# Tuning a nanobody against YgiN, one question at a time

An arginine projects from a helix of the target, the quinol monooxygenase YgiN from Rhizobium, placing a positive charge beside a largely hydrophobic patch.

Target sequence: MLIAIVDFIVAPESRDAVVARLLQDSKAIRAMEGNLAFSPYVDPVDEKAVRVWHEWRDVEHFRAYTASEIFKQLGLVLRPLMKAPPVSRRMMSEVLETVA

Starting nanobody: EVQLLESGGGEVQPGGSLRLSCAASGFTLSDYDMHWYRQAPGKQREWVSTIYYDGSIMYAESVKGRFTISRDNAKNTLYLQMSSLRAEDTAVYYCARSDDWLNLGDVWGQGTLVTVKP

Predicted structure:
């Protein structure tokens, strides 16, 4: 499966709105074919930092997401609020085990 | 086939100006987000500026007010106008293309050296 980790910086006063928009879109993104996870996170110390964790069955489903209207519109809303371009790390991975 | 080629680097005195060019081939530059990065010897690569496909622009705080990113769609060329140059601006400057707003560089140039004399 593919894991993507997105890190970016916003003004502290914008972070709640950014998280709210990510949560708004997360329902539709999780419903997309091949999505396994999509979750925003904030840094408990750095009030500017936002992280998005998302997982996809394979590269093809991930590329369908980045080609989607949802992804494009999310970019149009979030990019003006960012202090620098986001950093996205994209990894092919395999779950070794799940311990509950 | 897809290539970026930087030019315009050189030696300059403190306070001087220089214009870097990045010629794109194999794709239409205005369809992509375009970036300038720089790397000083022994340091990590540092983001400098971005022009998004919709024309919106961002600058790193260290260069804001001194550097200007622009593009000429007819020439398929990205520019970085640098002014009020300082010794700390000495670096190899790279242009990069990204194919989505989350990818900071799927195509990179070879870089052009800018040296600001002490």
């Amino acid at each position: 499966m593919l894991i993507a980790i997105v890190d970016f910086i916003v003004a502290p006063e914008s972070r709640d709105a950014v998280v709210a928009r990510l949560l708004q879109d997360s329902k539709a993104i999780r419903a997309m074919e091949g999505n396994l996870a999509f979750s925003p996170y904030v840094d408990p110390v750095d009030e500017k930092a936002v992280r998005v964790w998302h997982e996809w069955r394979d590269v093809e489903h991930f590329r369908a997401y980045t080609a989607s209207e949802i992804f494009k519109q999310l970019g149009l809303v979030l990019r003006p609020l960012m202090k620098a371009p986001p950093v996205s790390r994209r990894m092919m991975s395999e779950v070794l085990e799940t311990v509950a | 086939e897809v290539q970026l080629l930087e030019s315009g680097g050189g030696e300059v005195q403190p306070g001087g100006s220089l214009r870097l060019s990045c010629a794109a081939s194999g794709f239409t530059l205005s369809d992509y987000d375009m970036h300038w990065y720089r790397q000083a010897p022994g340091k990590q690569r540092e983001w400098v500026s971005t022009i998004y496909y919709d024309g919106s622009i961002m600058y790193a705080e260290s260069v804001k007010g001194r550097f200007t990113i622009s593009r000429d769609n007819a020439k398929n060329t990205l520019y970085l106008q640098m002014s009020s140059l300082r010794a700390e601006d000495t670096a190899v400057y790279y242009c990069a293309r990204s194919d989505d707003w989350l990818n900071l560089g799927d195509v990179w140039g070879q870089g052009t050296l800018v040296t600001v004399k002490p």

Numbering is sequential along each chain and follows no antibody scheme. Every structure and binding outcome here comes from computation, not measurement.

In the starting model, that arginine, Arg79, meets the binder's Asp33 in CDR1 and Tyr52 and Asp54 in CDR2. CDR3 covers the patch around target Phe71, while the binder's Trp47 and Met58 rest on the loop around target Ala84. Each mutant is compared with the baseline, the best design up to that point.

## 1. p.Tyr52Asp

What happens when a CDR2 tyrosine becomes aspartate? The modelled interaction gets weaker, and the starting design remains the baseline. Tyr52 lies against target Arg79, whereas the mutant cannot be placed reliably. An acid might seem a natural partner for arginine, but a ring offers a broad surface to lean on, which may matter more here.

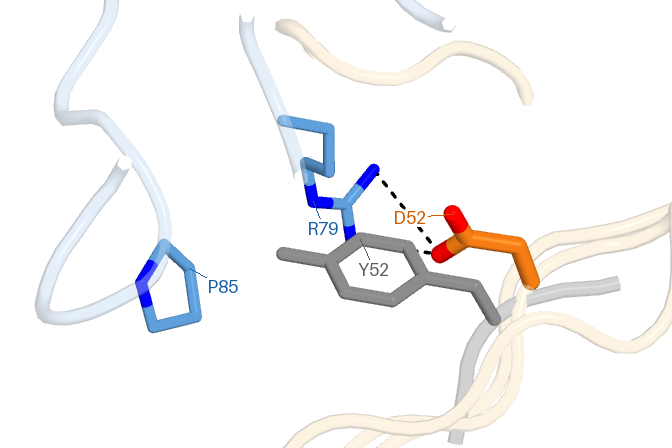
Close-up of p.Tyr52Asp, with the old side chain in gray, the new in orange, and target Arg79 and Pro85 in blue. In every panel, a dashed line is a polar contact in that particular model; the text goes by what most predictions agree on, which may be fewer bonds.

## 2. p.Asp54Trp and p.Trp101Thr

What if CDR2 gains a tryptophan while CDR3 gives one up? This mutant underperforms in silico and is dropped. In the baseline, Asp54 forms a salt bridge with target Arg79, and Trp101 spreads over the hydrophobic patch, hydrogen-bonding to the backbone of target Phe71. The mutant has no dependable pose, and either substitution could be responsible.

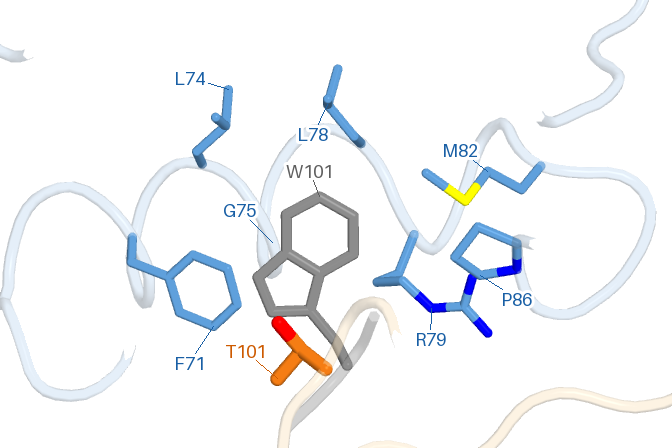
The p.Trp101Thr site, with target Phe71, Leu74, Gly75, Arg79 and Met82.

## 3. p.Asn103Ala and p.Gly105Ile

How does CDR3 fare with alanine and isoleucine at these positions? The pair comes out ahead in the prediction and joins the baseline. Asn103 grazes target Arg90, Ala103 grazes target Pro85 and Pro86, and position 105 has no lasting contact either way.

Nearby, the binder's Leu104 trades target Pro85 for Arg90, Leu102 leaves target Pro86, and Asp100 loses its salt bridge to target Arg90. The loop may be settling differently, though neither substitution can be credited alone.

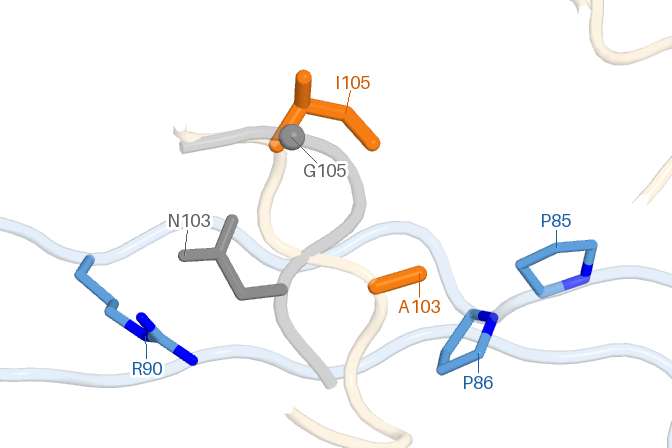
The p.Asn103Ala and p.Gly105Ile sites, with target Pro85, Pro86 and Arg90.

## 4. p.Ser56Ala

What comes of removing a hydroxyl from CDR2? The modelled interaction gets stronger, so Ala56 is kept. Serine hydrogen-bonds to target Arg79, which alanine only brushes, while the binder's Leu104 gains contact with target Ser88. These contacts do not clearly explain the gain, although an exposed hydrogen bond is often worth little because water competes for it.

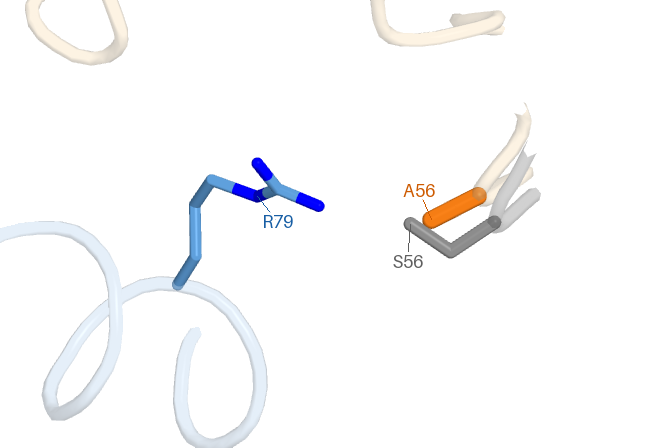
The p.Ser56Ala site beside target Arg79.

## 5. p.Ile57Thr and p.Leu104Ile

How does a threonine in CDR2 combine with an isoleucine in CDR3? Together they come out behind in the prediction, and neither is kept. Position 57 has no consistent target contact before or after. Leu104 touches target Ser88 and Arg90, but Ile104 retains only Arg90. That loss might contribute, as might an effect of Thr57 within the nanobody.

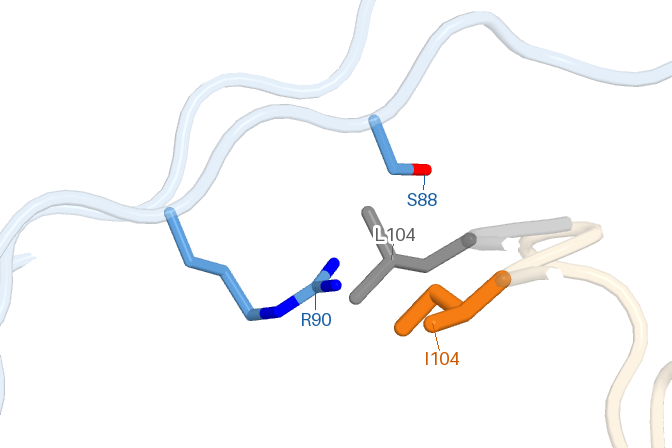
The p.Leu104Ile site, with target Ser88 and Arg90.

## 6. p.Met58Leu

Does it matter whether this CDR2 residue is methionine or leucine? With leucine the modelled interaction gets much weaker, so Met58 stays. Methionine lies across target Lys83 and Ala84, while leucine reaches only Ala84. A flexible, unbranched side chain probably follows this loop better than a shorter, forked one.

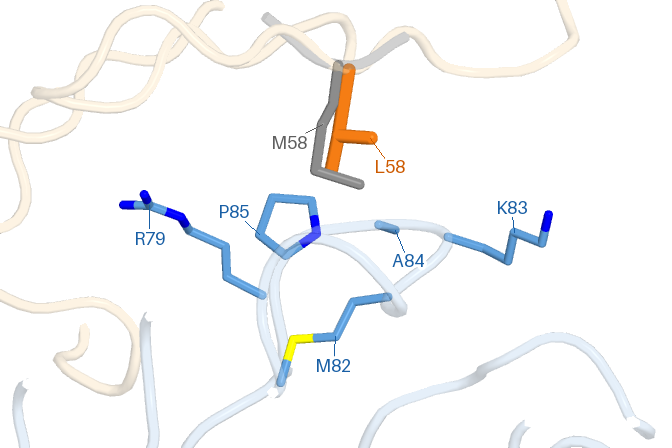
The p.Met58Leu site, with target Met82, Lys83, Ala84 and Pro85.

## 7. p.Leu104Val

What does shortening this CDR3 leucine to valine do? The prediction is essentially unchanged, and the baseline retains Leu104. Valine keeps the contact with target Arg90 and gives up the one with Ser88, suggesting that a smaller hydrophobic residue is adequate here.

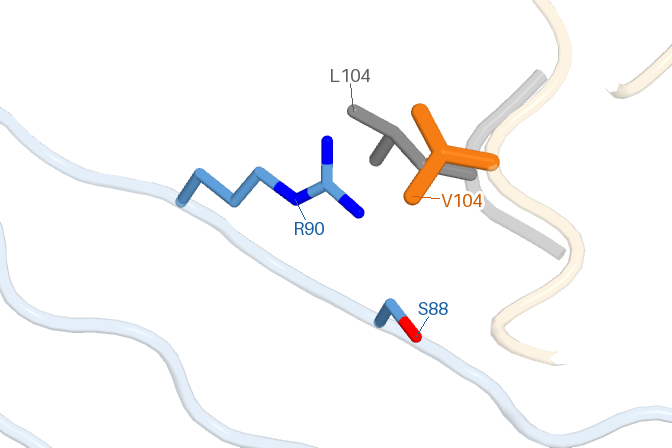
The p.Leu104Val site, with target Ser88 and Arg90.

## 8. p.Asp54Ser

What follows when a CDR2 aspartate becomes a neutral serine? The mutant falls far behind in the prediction and is set aside. Asp54 pairs with target Arg79, and with serine no trustworthy pose emerges. Serine can form hydrogen bonds but cannot balance a positive charge, which points to the salt bridge as an anchor.

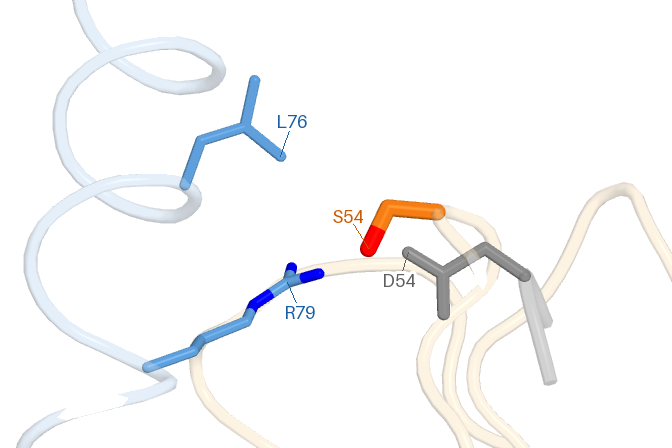
The p.Asp54Ser site, with target Leu76 and Arg79.

## 9. p.Leu102Val

How does valine do at position 102 of CDR3? It underperforms badly in silico, leaving Leu102 in place. Both residues touch target Val6 and Phe71, but the backbone hydrogen bond to target Ser88 disappears with valine. A shorter side chain that branches near the backbone may pull the loop out of line. The binder's Trp101 gains contact with target Pro86, evidently without compensating.

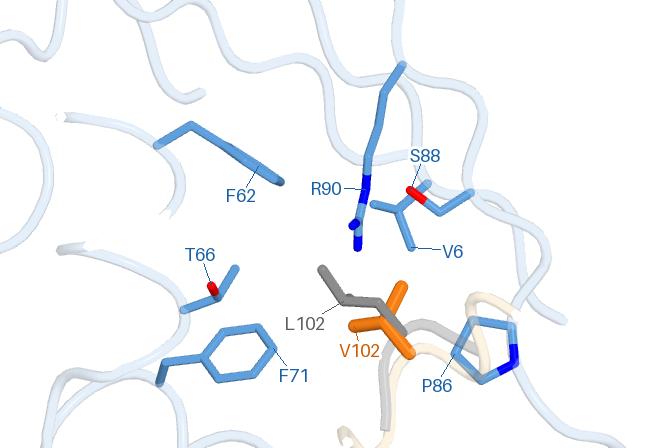
The p.Leu102Val site, with target Val6, Phe62, Phe71 and Ser88.

## 10. p.Trp101Met

What if the CDR3 tryptophan becomes methionine? The modelled interaction weakens sharply, and Trp101 stays. Tryptophan hydrogen-bonds to the backbone of target Phe71 and covers Phe71, Leu74, Gly75, Leu78, Arg79 and Met82. Methionine meets only target Gly75, Leu76 and Arg79. Although the binder's Asp100 regains its salt bridge to target Arg90, that apparently cannot replace the broad indole ring and its hydrogen bond.

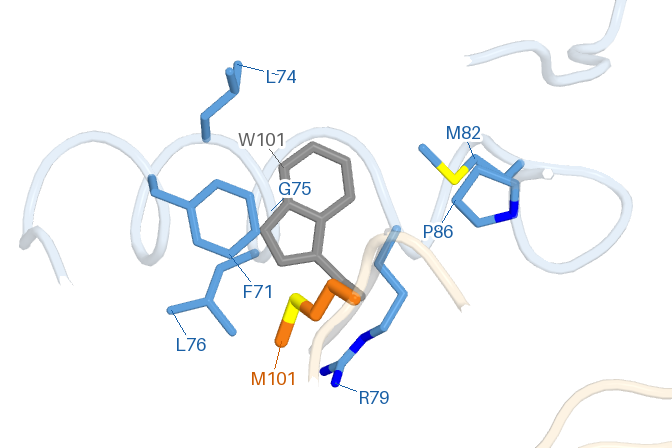
The p.Trp101Met site, with target Phe71, Gly75, Leu76, Arg79 and Met82.

## 11. p.Asp99Glu

What is the effect of lengthening a CDR3 acid by one carbon? This mutant outperforms the baseline in silico and replaces it. Asp99 scarcely reaches target Arg63, whereas Glu99 forms a salt bridge with it. The charge is the same, so the extra reach is the likely benefit.

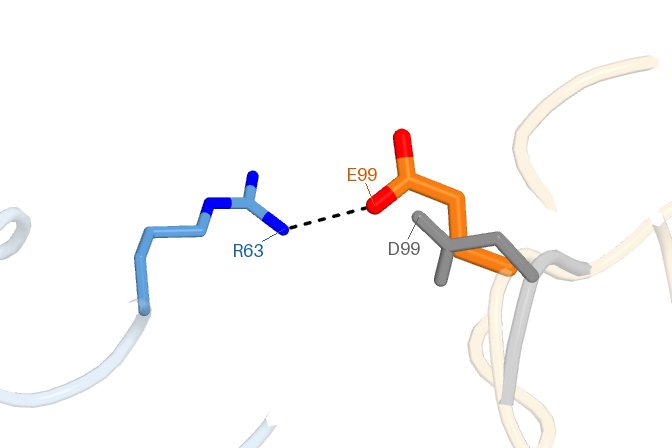
The p.Asp99Glu site beside target Arg63.

## 12. p.Ala56Gly

How does CDR2 respond when alanine is trimmed to glycine? The design comes out far behind in the prediction, so Ala56 remains. Its faint contact with target Arg79 vanishes, as do the Glu99 salt bridge to target Arg63 and the Leu104 contact with target Ser88. Glycine may loosen CDR2 enough to shift how the whole nanobody sits.

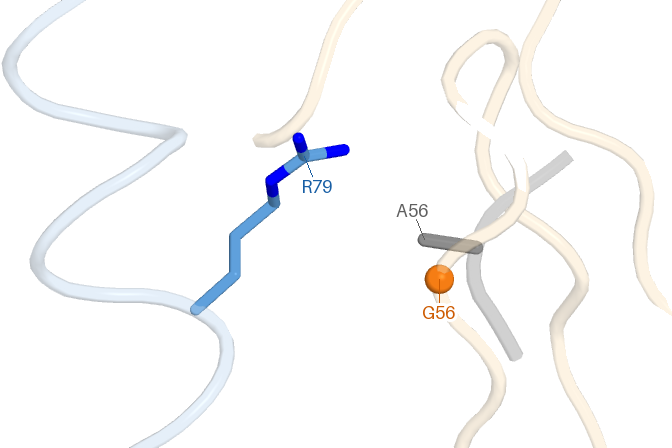
The p.Ala56Gly site, with target Arg79.

## 13. p.Asp100Leu

What happens when a CDR3 aspartate gives way to leucine? The modelled interaction becomes far weaker, and Asp100 is retained. Aspartate rests against target Phe71, so a hydrophobic replacement looks plausible, yet the mutant has no convincing placement. The contacts do not explain this; perhaps aspartate helps shape the loop.

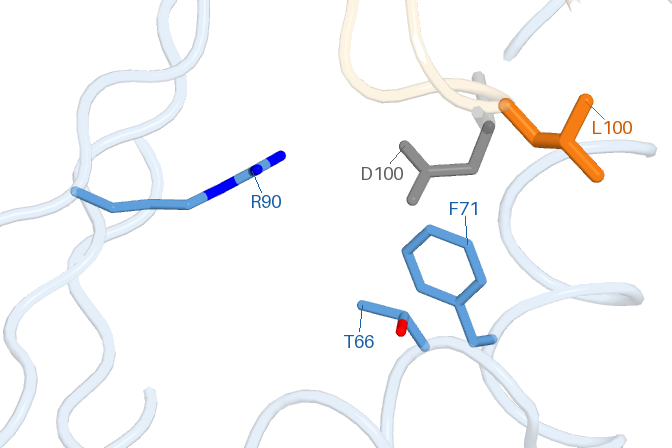
The p.Asp100Leu site, with target Thr66, Phe71 and Arg90.

## 14. p.Asp54Tyr

How does tyrosine compare with aspartate at position 54 of CDR2? It underperforms by a wide margin in silico and is discarded. Tyrosine cannot reproduce the salt bridge to target Arg79, and the mutant's pose is uncertain. With both small serine and bulky tyrosine faring poorly, the missing charge is the simplest explanation.

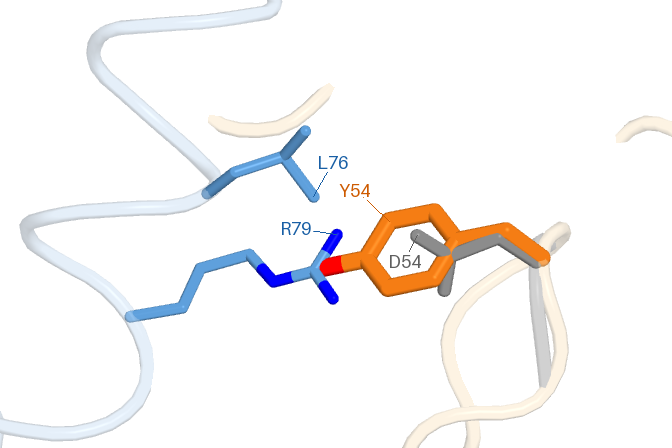
The p.Asp54Tyr mutant laid onto the earlier design's pose, with target Leu76 and Arg79.

## 15. p.Leu104Val

What does this CDR3 substitution do in a baseline that carries Glu99? The modelled interaction gets stronger, and Val104 is carried forward. Valine now touches both target Ser88 and Arg90, as leucine does. Only Glu99 separates this design from mutant 7, so the value of valine may depend on how the rest of the loop sits. The contacts alone do not show why it beats leucine.

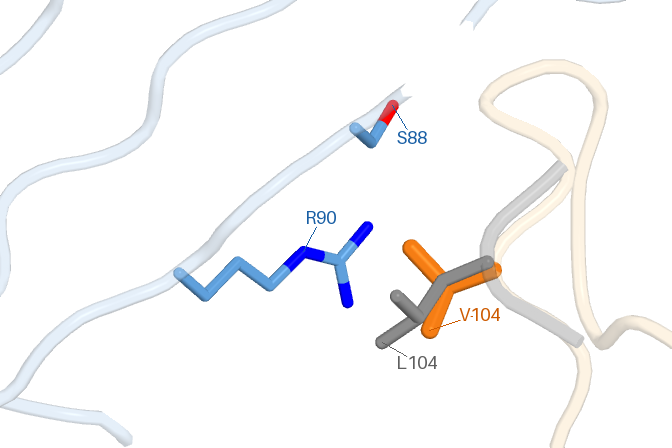
The p.Leu104Val site beside target Ser88 and Arg90.

## 16. p.Trp101Ile

Where does isoleucine stand as a replacement for the CDR3 tryptophan? It lands far behind in the prediction, and the baseline holds. Of tryptophan's wide footprint, only target Gly75 and Arg79 remain, and its hydrogen bond is gone. The binder's Leu102 also leaves target Val6. New contacts, from Met58 to target Lys83 and through a Leu102 backbone hydrogen bond to target Arg90, seem too little to offset the missing ring.

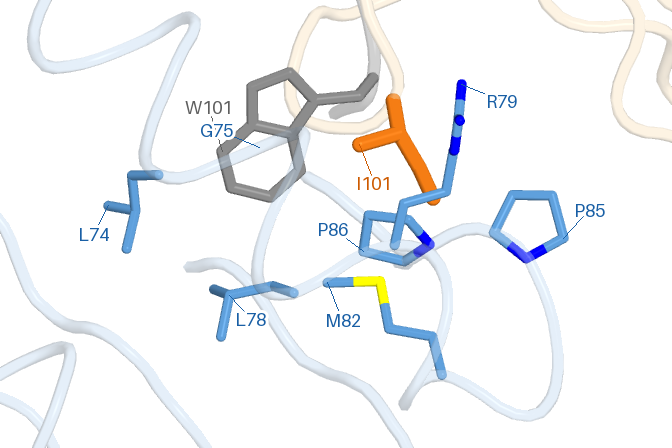
The p.Trp101Ile site, with target Leu74, Gly75, Leu78, Arg79 and Met82.

## 17. p.Trp101Ser

And what about serine at the same position? This mutant heavily underperforms in silico, so tryptophan stays. The extensive contact around target Phe71 gives way to a complex that cannot be modelled with confidence. Serine is presumably too small and polar to cover the patch.

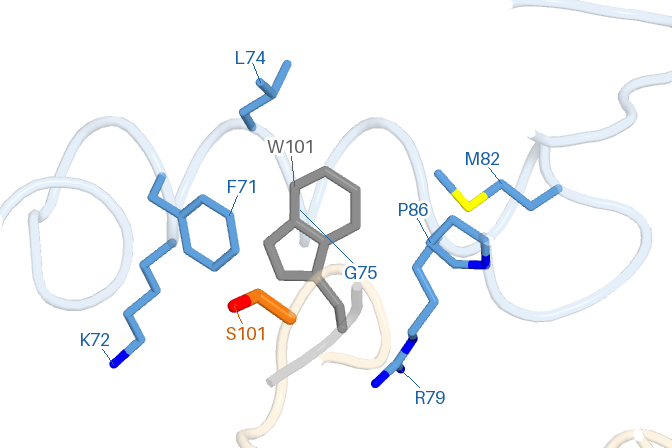
The p.Trp101Ser site, with target Phe71, Leu74, Gly75, Arg79 and Met82.

## 18. p.Tyr53Asp

What if CDR2's Tyr53 becomes aspartate? The two designs come out about level in the prediction, and Tyr53 is left in place. Tyrosine only skims target Arg79, and aspartate makes no persistent contact. Unlike its neighbour at 52, this position seems peripheral.

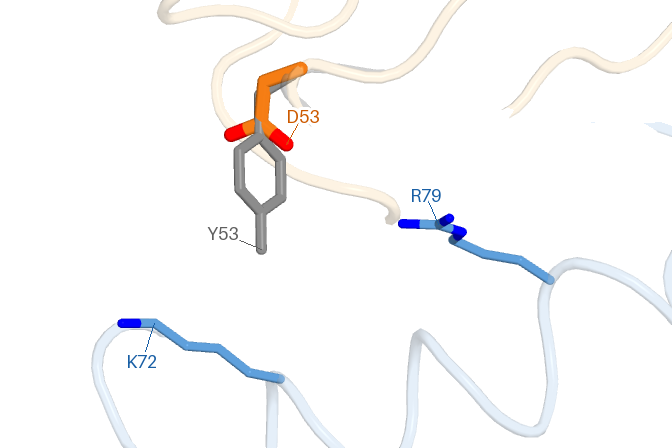
The p.Tyr53Asp site, with target Lys72 and Arg79.

## 19. p.Leu102Met

How does methionine fare in place of this CDR3 leucine? The modelled interaction gets weaker, so Leu102 is kept. Methionine preserves the contacts with target Val6 and Phe71 and the backbone hydrogen bond to Ser88, and it adds target Phe62. The contacts therefore do not explain the loss. Given the valine result, leucine may offer the best balance of reach and shape.

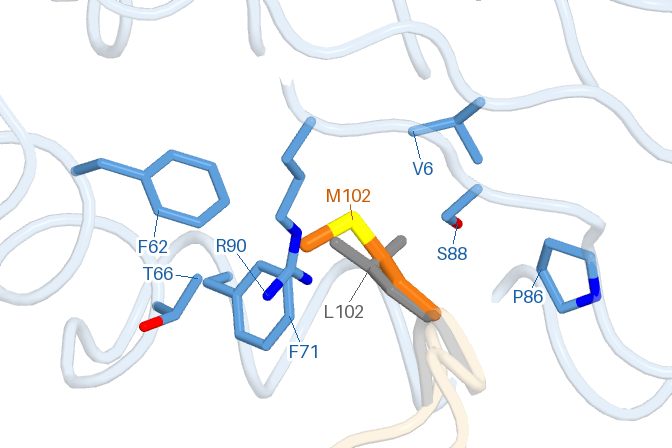
The p.Leu102Met site, with target Val6, Phe62, Phe71 and Ser88.

## The resulting design and what YgiN asks of a binder

Best design overall: EVQLLESGGGEVQPGGSLRLSCAASGFTLSDYDMHWYRQAPGKQREWVSTIYYDGAIMYAESVKGRFTISRDNAKNTLYLQMSSLRAEDTAVYYCARSEDWLAVIDVWGQGTLVTVKP

It carries p.Ser56Ala, p.Asp99Glu, p.Asn103Ala, p.Leu104Val and p.Gly105Ile. It comes out far ahead of the start in the prediction, with a confidently modelled interface.

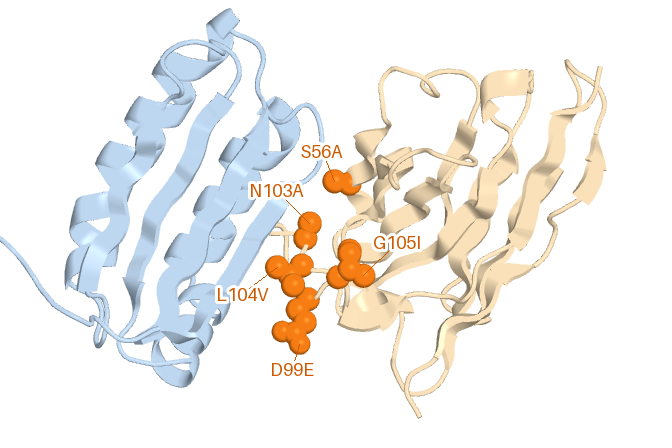
The final complex, with the target in pale blue, the binder in pale orange, and side chains that differ from the start as orange spheres.

The predictions favor a hydrophobic centre in CDR3: tryptophan at 101 to cover the target surface from Phe71 to Met82 and hydrogen-bond to its backbone, and leucine at 102 against target Val6 and Phe71, with a backbone hydrogen bond to Ser88. Around this centre they favor acids that reach the target's arginines, Asp54 for Arg79 and Glu99 for Arg63.

In support, the models prefer the binder's aromatic Tyr52, small Ala56, flexible Met58 and Asp100, with framework Trp47 lying on target Ala84 and Pro85. Valine suits position 104 once Glu99 is present, Ala103 and Ile105 are supported only as a pair, and position 53 tolerates aspartate.

They argue against neutralizing position 54, removing the ring at 52 or 101, and placing glycine at 56 or leucine at 100. Even mild hydrophobic swaps at 58 and 102 are predicted to cost binding, so shape appears to matter there as well as chemistry.